# Mutating a minibinder against putative replication factor A protein 3

The target is putative replication factor A protein 3 from Pulicidae.

Target sequence: MTVKKANGAYMRTCNGMVSLTGLVNNVDSSGRYLNIETTDKINVKVVLNEPLSEALHGWVEIVGQPMGKDTINCSQYVIIQAEKDAEEFDVKAYNYLVHLLNNAHDAFLFEP

Starting minibinder sequence: HNFARRIERGGFTFDVTADRKLIEIRPIDDPGRVFRIRFKRPIAPEKVEPIVAALALLAADELR

Computed backbone of the complex, before any changes:
Amino acid sequence: MTVKKANGAYMRTCNGMVSLTGLVNNVDSSGRYLNIETTDKINVKVVLNEPLSEALHGWVEIVGQPMGKDTINCSQYVIIQAEKDAEEFDVKAYNYLVHLLNNAHDAFLFEP
Amino acid sequence: HNFARRIERGGFTFDVTADRKLIEIRPIDDPGRVFRIRFKRPIAPEKVEPIVAALALLAADELR
Repeated sequence: MTVKKANGAYMRTCNGMVSLTGLVNNVDSSGRYLNIETTDKINVKVVLNEPLSEALHGWVEIVGQPMGKDTINCSQYVIIQAEKDAEEFDVKAYNYLVHLLNNAHDAFLFEP
Repeated sequence: HNFARRIERGGFTFDVTADRKLIEIRPIDDPGRVFRIRFKRPIAPEKVEPIVAALALLAADELR
């Protein structure tokens, strides 16, 4: 199952499931929404399938369906780095990867 | 293949061919696993390091 890697800007143009990486700002008081800042500095609201009962911190990958402006319905998430040290996650490389995959997807291919 | 450059990043080695059209990616702890990415046009020399940095993130997500 292949989902398209996105940042905030490219998520706005995607019509299907995406993988979106961002730094957690907070979980709302209901535990039903996660607010993240993407690698390109866009605040995105994440609608969770299950309410969180505890705080979530650090870098996360959100796999889900974009919904309108800067909102994503989360199917699943993965904690990439629980520490809040932004220097451990290479946001510049991530944004470049998103650029390559979205603007040059016919420029290269995997070979077995 | 004629490899001219090796870069280690993110737990992987990236072997770049002299013509810069192929990158072979191997986990450092499992070098028998090889993944190949072939480019339709040669990678510009100054773009090799940024591309490897981006591919290291892809490899960590796809090849772990």

All structures and binding effects described here are computed rather than measured, and they may be mistaken.

## R38L+D61N

Here R38L+D61N is predicted to lower binding. The binder's R38, on strand 4, forms a salt bridge with target E111, and its D61, on helix 1, forms another with target K5. Leucine keeps the backbone hydrogen bond to target L109, and asparagine still touches target K5, but neither carries a charge. Losing the bridges probably explains the decline, although their separate costs are unknown. The starting sequence remains the current lead.

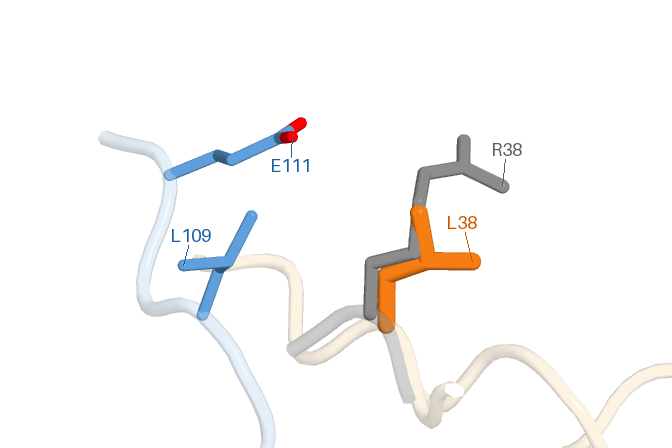
R38L beside target L109 and E111, with the old side chain in gray, the new one in orange and target residues in blue. Throughout, dashed lines are the polar contacts of just the one model drawn; the discussion ignores those that don't recur across predictions.

## D61Y

When it comes to D61Y, predicted binding to the target gets better. Tyrosine also gives up the salt bridge with target K5, but it stays against that residue, extends to target E61, I80 and Y94, and hydrogen-bonds to target T21. A broad ring with a polar tip seems to suit this mixed polar and nonpolar patch better than a short acid does. D61Y is carried forward in the current lead.

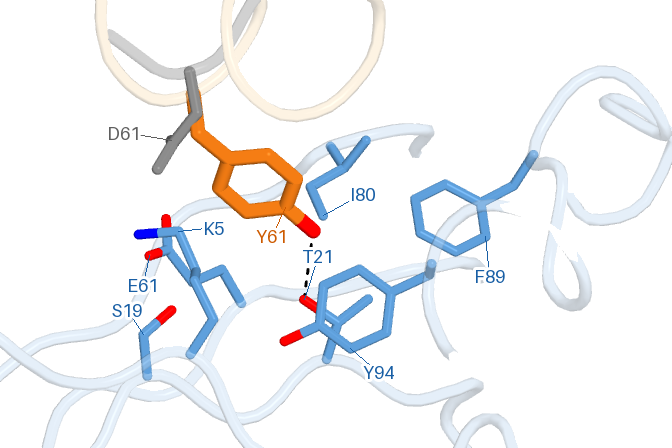
D61Y among target K5, T21, E61, I80 and Y94.

## K40V+L57K

Swapping in K40V+L57K is expected to leave a much weaker binder, and no reliable complex emerges. In the current lead, the binder's loop residue K40 lies along target D106 and A107 and hydrogen-bonds to their backbone, while its helix residue L57 rests against target A93 and Y94. Valine lacks lysine's reach and amino group, and lysine at 57 brings charge to a nonpolar contact. Either could be responsible, and neither is kept.

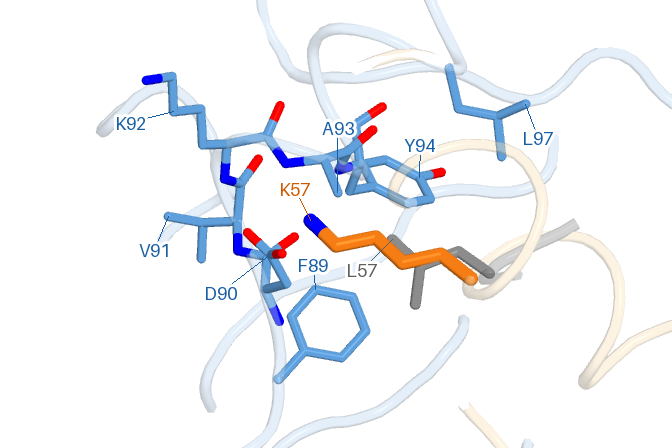
L57K, laid onto the earlier design's pose, near target F89, A93, Y94 and L97.

## L57R+E62M

Compared with the current lead, L57R+E62M is predicted to reduce affinity sharply. The binder again has no dependable placement on the target. Arginine replaces the leucine facing target A93 and Y94, and methionine cannot maintain the salt bridge between binder E62 and target K5. Both helix mutations are plausible liabilities, and the pair is discarded.

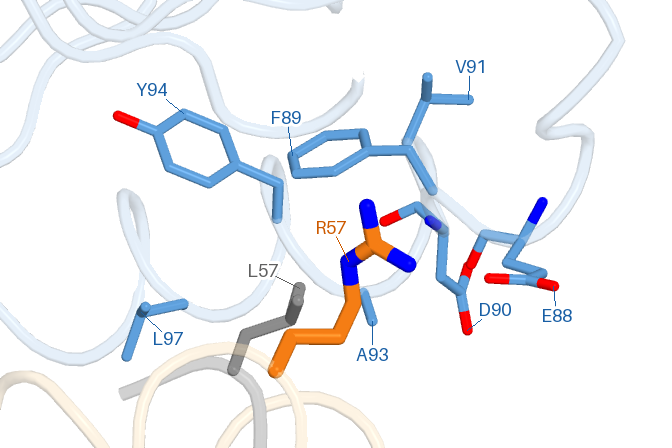
L57R, laid onto the earlier design's pose, near target F89, D90, A93 and Y94.

## L57R

The L57R mutation alone severely compromises predicted affinity, again without a credible bound structure. It is therefore sufficient to account for the previous result, and the effect of E62M remains unknown. Target A93 and Y94 apparently favor a compact hydrocarbon over a long, charged side chain that is costly to strip of water. The current lead retains L57.

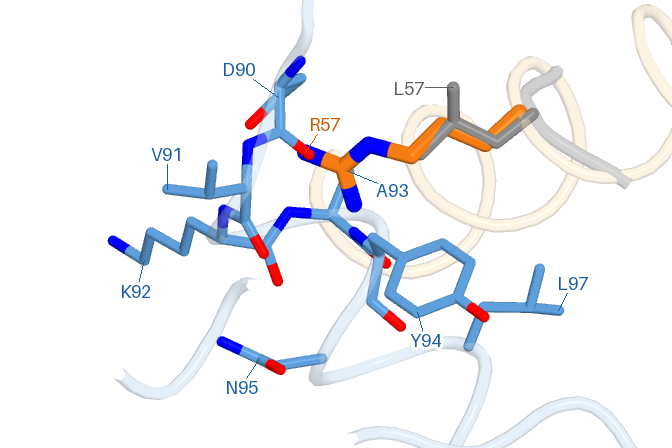
L57R, laid onto the earlier design's pose, near target D90, A93, Y94 and L97.

## R38E+Y61Q

Here R38E+Y61Q lowers predicted binding. Glutamate at binder position 38 loses both the salt bridge to target E111 and the backbone bond to target L109, and only grazes target A107 and F108. Glutamine at 61 hydrogen-bonds to target K5 and T21 but lacks the ring's contacts with target E61, I80 and Y94. Binder E62 also approaches the like-charged target E61. Poorer charge matching and lost packing may both contribute, and the current lead stands.

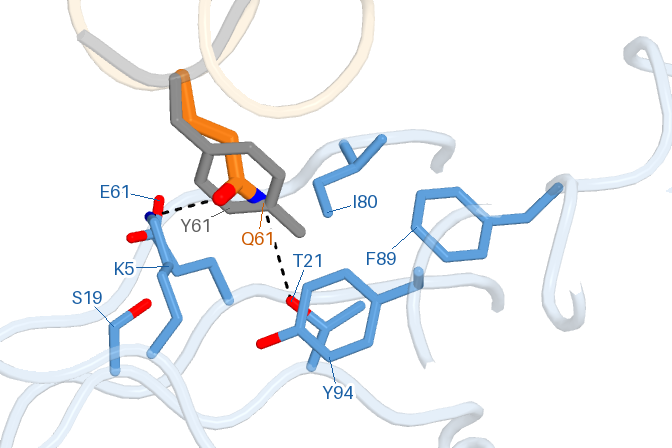
Y61Q among target K5, T21, E61, I80 and Y94.

## A54M

With A54M, modelled binding to the target gets worse. The small alanine on the binder's helix fits against target Y96 and L97. Methionine instead meets target F89, D90, A93 and Y94, and the binder shifts. Some new contacts form, but binder R9 loses its salt bridge to target D90, and binder R36 its backbone bond to target E111. There seems to be too little room for a larger side chain in the original arrangement, so alanine stays.

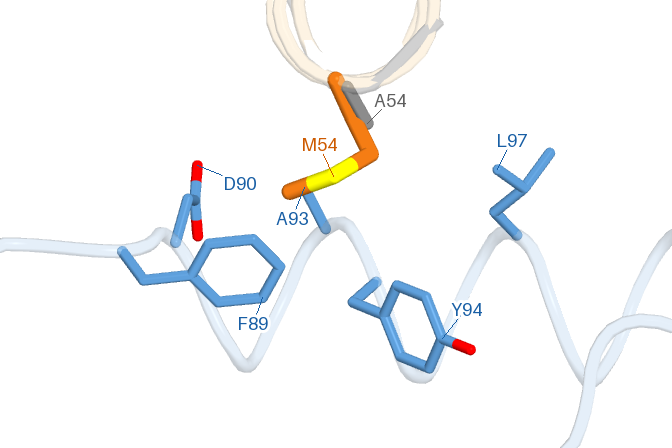
A54M near target F89, D90, A93, Y94 and L97, with the old binder laid onto the new pose.

## L57Y+L58V

Swapping in L57Y+L58V is predicted to weaken the binder greatly, leaving its position on the target uncertain. In the current lead, these neighboring leucines cover target A93 and Y94 (from position 57) and target L97 and F110 (from 58). Tyrosine is bulkier and more rigid, while valine is shorter and less favorable in a helix. Shape may thus matter as well as hydrophobicity, though the effects cannot be separated. Both leucines are retained.

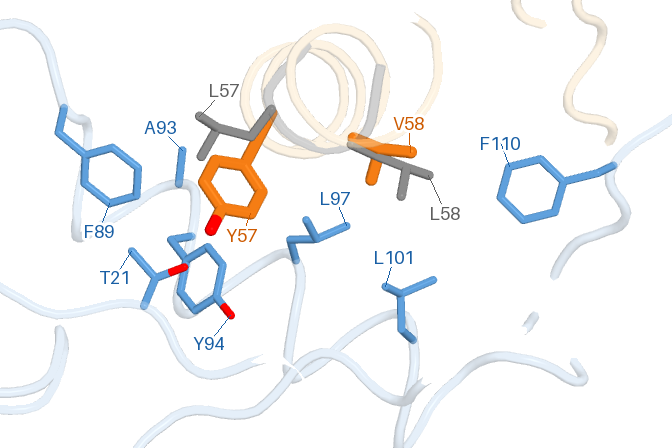
L57Y+L58V, laid onto the earlier design's pose, near target A93, Y94, L97 and F110.

## K47E+A54V

Relative to the current lead, K47E+A54V is expected to reduce affinity substantially. The binder adopts a different pose, in which valine at 54 faces target A93 and Y94 instead of Y96 and L97. Glutamate at helix position 47 now rests against target Y96, which the lysine only brushed. The displacement recalls A54M and suggests crowding at 54, but the charge reversal could also contribute. Neither mutation is adopted.

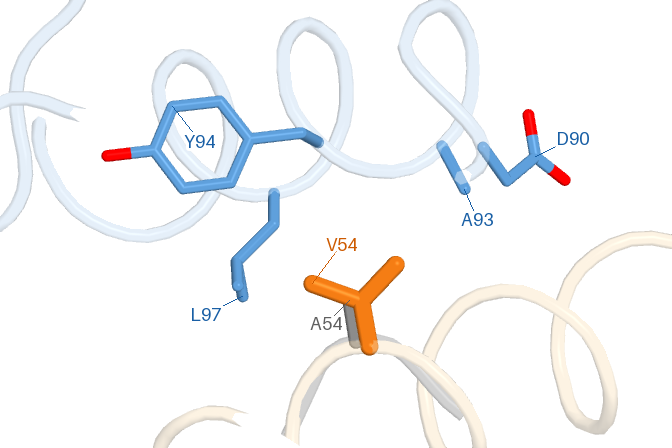
A54V near target D90, A93, Y94 and L97, with the old binder laid onto the new pose.

## F39W+L55F

The F39W+L55F pair boosts predicted affinity for the target. On the binder's strand 4, tryptophan keeps phenylalanine's contact with target F108 and extends to target A107. On the helix, L55 has no lasting contact with the target, whereas F55 reaches target F108. Binder F35 also gains a contact with target P112. Enclosing F108 from both strand and helix plausibly buries more nonpolar surface, although this design cannot divide the credit. Both mutations join D61Y in the current lead.

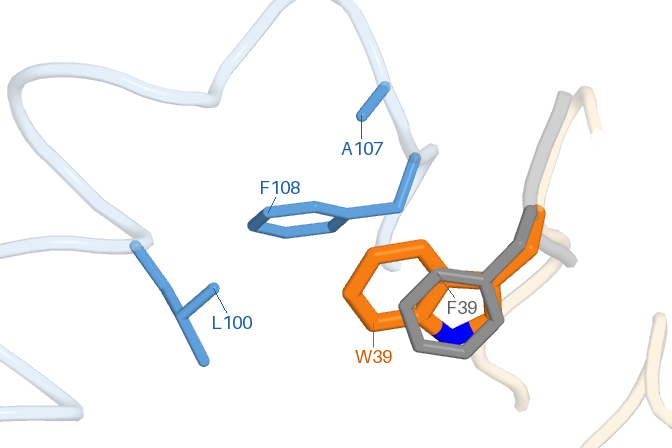
F39W beside target L100, A107 and F108.

## R36A+L58I

Here R36A+L58I lowers computed binding by a large margin. Alanine at binder position 36 preserves the backbone bond to target E111, which needs no particular side chain. Isoleucine at 58 still meets target L97 but loses target F110, and binder Y61 parts from target Y94. A new contact between binder F55 and target L97 does not compensate. The altered branching at 58 may disturb the helix's fit, but a cost from R36A cannot be excluded. The current lead is unchanged.

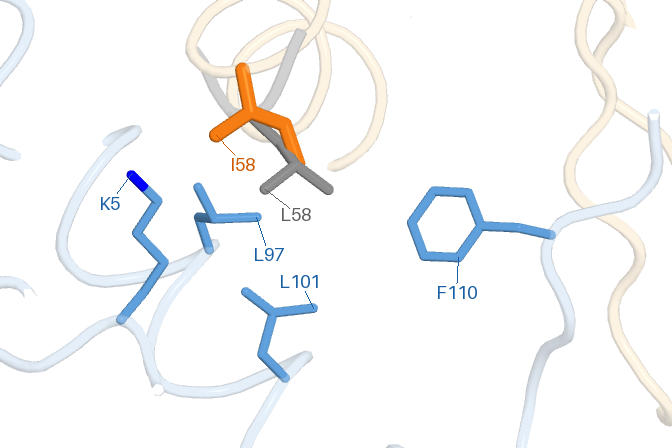
L58I near target K5, L97, L101 and F110.

## R38L+W39L

As for R38L+W39L, predicted binding gets much worse. Leucine at binder position 38 keeps the backbone bond to target L109 and touches target L109 and E111, but cannot form the salt bridge. Leucine at 39 reaches target F108 but not A107. On either side, binder F35 loses target P112, and binder K40 no longer nestles against target D106 and A107. The whole strand appears to sit less snugly, and both mutations are dropped.

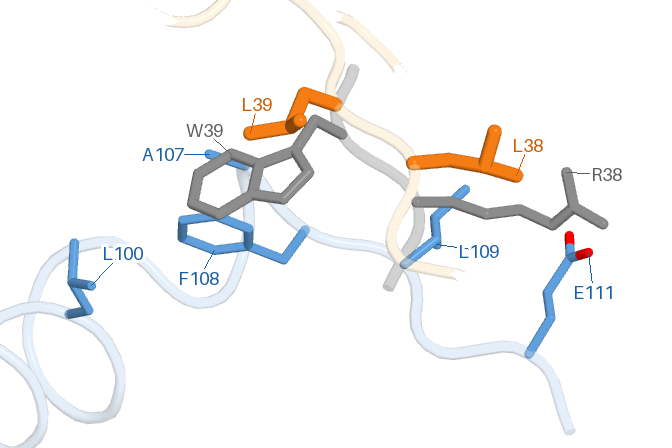
R38L+W39L beside target A107, F108, L109 and E111.

## I37M+A54G

Swapping in I37M+A54G should, by prediction, leave a far weaker binder. Methionine on the binder's strand retains isoleucine's contacts with target F108 and F110, but glycine on the helix only skims target A93 and L97. Binder F35 also loses target F110 and P112. Glycine removes a packing methyl group and tends to destabilize helices, while methionine is more flexible than isoleucine, so either may loosen the fit. The current lead keeps I37 and A54.

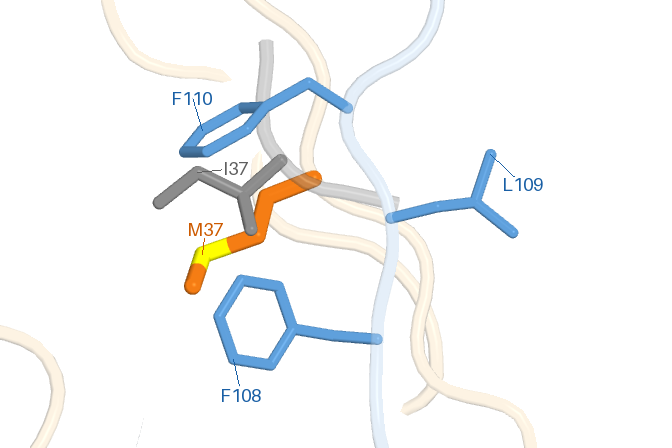
I37M beside target F108, L109 and F110.

## I51P+Y61A

Compared with the current lead, I51P+Y61A is predicted to reduce affinity heavily, and no trustworthy pose is found. Proline replaces an isoleucine that touches target Y96, and its lack of a backbone NH may distort the binder's helix. Alanine at 61 removes the ring that spans target K5, E61, I80 and Y94, along with the hydroxyl that bonds to target T21. Either change could be costly, and the pair is set aside.

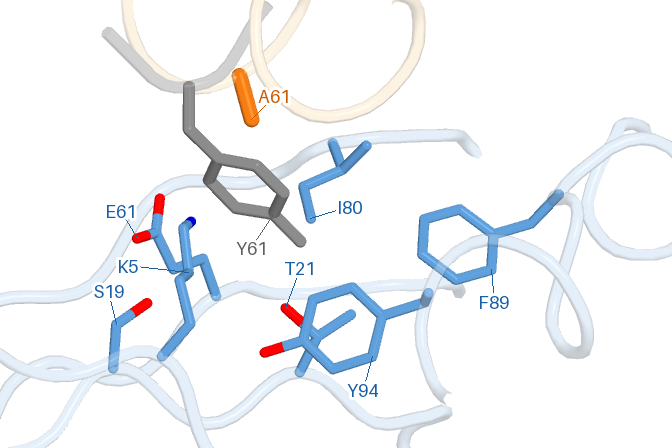
Y61A among target K5, T21, E61, I80 and Y94.

## P50K+F55W

The P50K+F55W pair badly compromises predicted affinity, with no convincing complex to inspect. In the current lead, binder P50 lies against target Y96 and binder F55 against target F108. Lysine exchanges a compact, rigid ring for a flexible, charged chain. Tryptophan may overfill a space in which phenylalanine fits. These explanations remain conjectures, and neither mutation is carried forward.

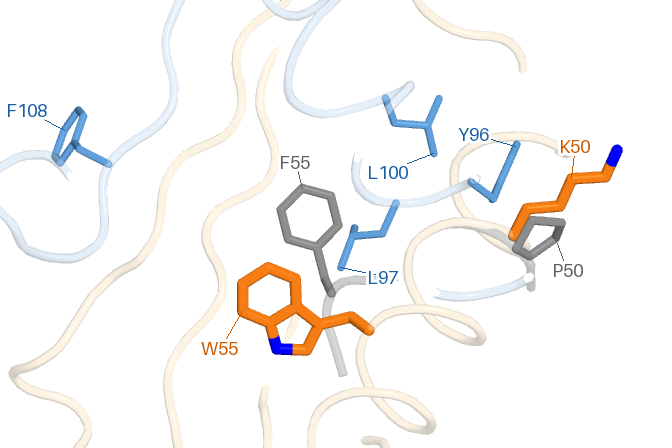
P50K+F55W, laid onto the earlier design's pose, near target Y96, L97, L100 and F108.

## R41K+V48I

Here R41K+V48I is predicted to raise binding. Neither binder position, 41 in a loop or 48 in the helix, makes a persistent target contact before or after mutation. Elsewhere, binder R36 settles against target E111 and binder E62 against target F110, while binder I37 loses target F110 and binder I51 loses target Y96. These exchanges do not clearly explain the gain, which may reflect a subtle adjustment within the binder. Both mutations enter the current lead.

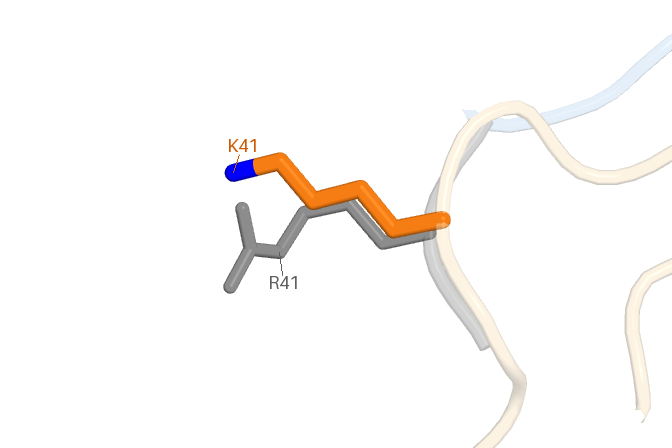
R41K, with no target residue close enough to be drawn.

## W39F

When it comes to the reversion W39F, modelled binding gets worse. Phenylalanine at binder position 39 still touches target F108 but no longer reaches target A107, and binder F35 loses target F110 and P112. Binder I37 and I51 recover their earlier contacts, without making up the difference. This single mutation isolates a benefit of tryptophan in the current lead, probably from its broader ring, and W39 stays.

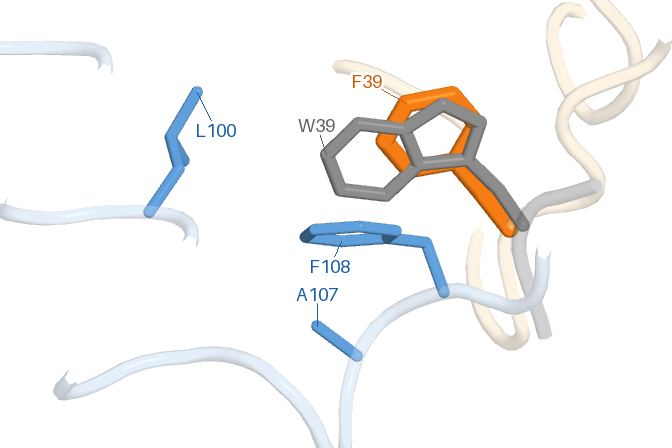
W39F beside target L100, A107 and F108.

## F35E+E62K

Swapping in F35E+E62K is expected to leave a weaker binder of the target. On the binder's strand, F35 covers target F110 and P112, whereas glutamate touches only F110 and puts a charge beside its ring. On the helix, lysine at 62 loses glutamate's contact with target F110. Poorer coverage of this end of the target is a plausible cause, though neither mutation is tested alone. The current lead holds.

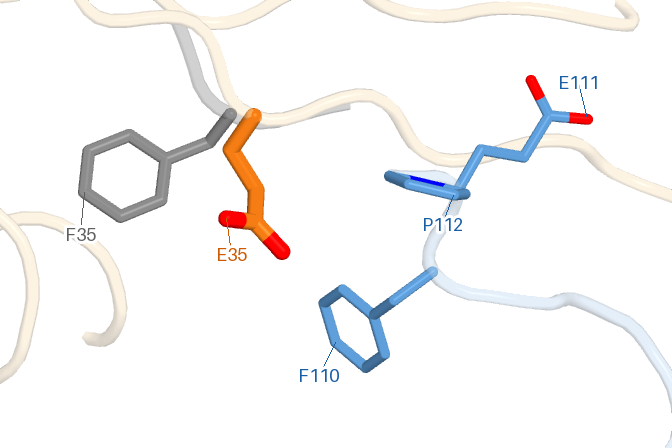
F35E beside target F110, E111 and P112.

## The resulting binder

The best design carries F39W+R41K+V48I+L55F+D61Y. It is predicted to bind far better than the starting sequence, and its interface is modelled with confidence.

Final sequence: HNFARRIERGGFTFDVTADRKLIEIRPIDDPGRVFRIRWKKPIAPEKIEPIVAAFALLAAYELR

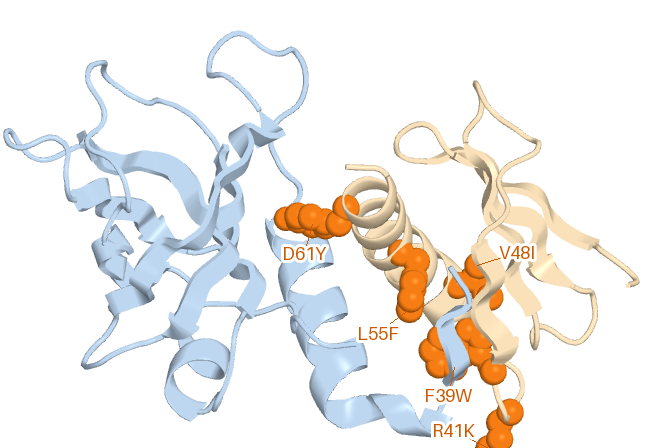
The final complex, with the target in pale blue, the binder in pale orange and side chains that differ from the start as orange spheres.

## What this target wants from a binder

The predictions favor a strand and a helix working together. Binder residues R36, R38 and K40 make backbone hydrogen bonds to target E111, L109 and A107, respectively. Between and beside them, nonpolar F35, I37 and W39 cover target A107, F108, F110 and P112, with tryptophan preferred to phenylalanine at 39. Positive side chains at binder positions 9 and 38 complement target D90 and E111. Every design that removes R38 fares worse, although each also carries another mutation.

On the binder's helix, the predictions favor a close nonpolar fit: P50 against target Y96, a small alanine at 54 against target L97, phenylalanine at 55 against target F108 and F110, and leucines at 57 and 58 across target F89, A93, Y94, L97 and F110. At 61, tyrosine is the best residue tried, combining a broad contact surface with a hydrogen bond to target T21. Binder K41 and I48 are favored as a pair, for reasons the contacts leave unclear.

The clearest changes to avoid are extra bulk at binder position 54, a long positive side chain at 57 and a smaller ring at 39. Evidence from paired mutations also cautions against glycine at 54, proline at 51, β-branched residues at 58, tryptophan at 55 and acidic side chains at 35 or 38.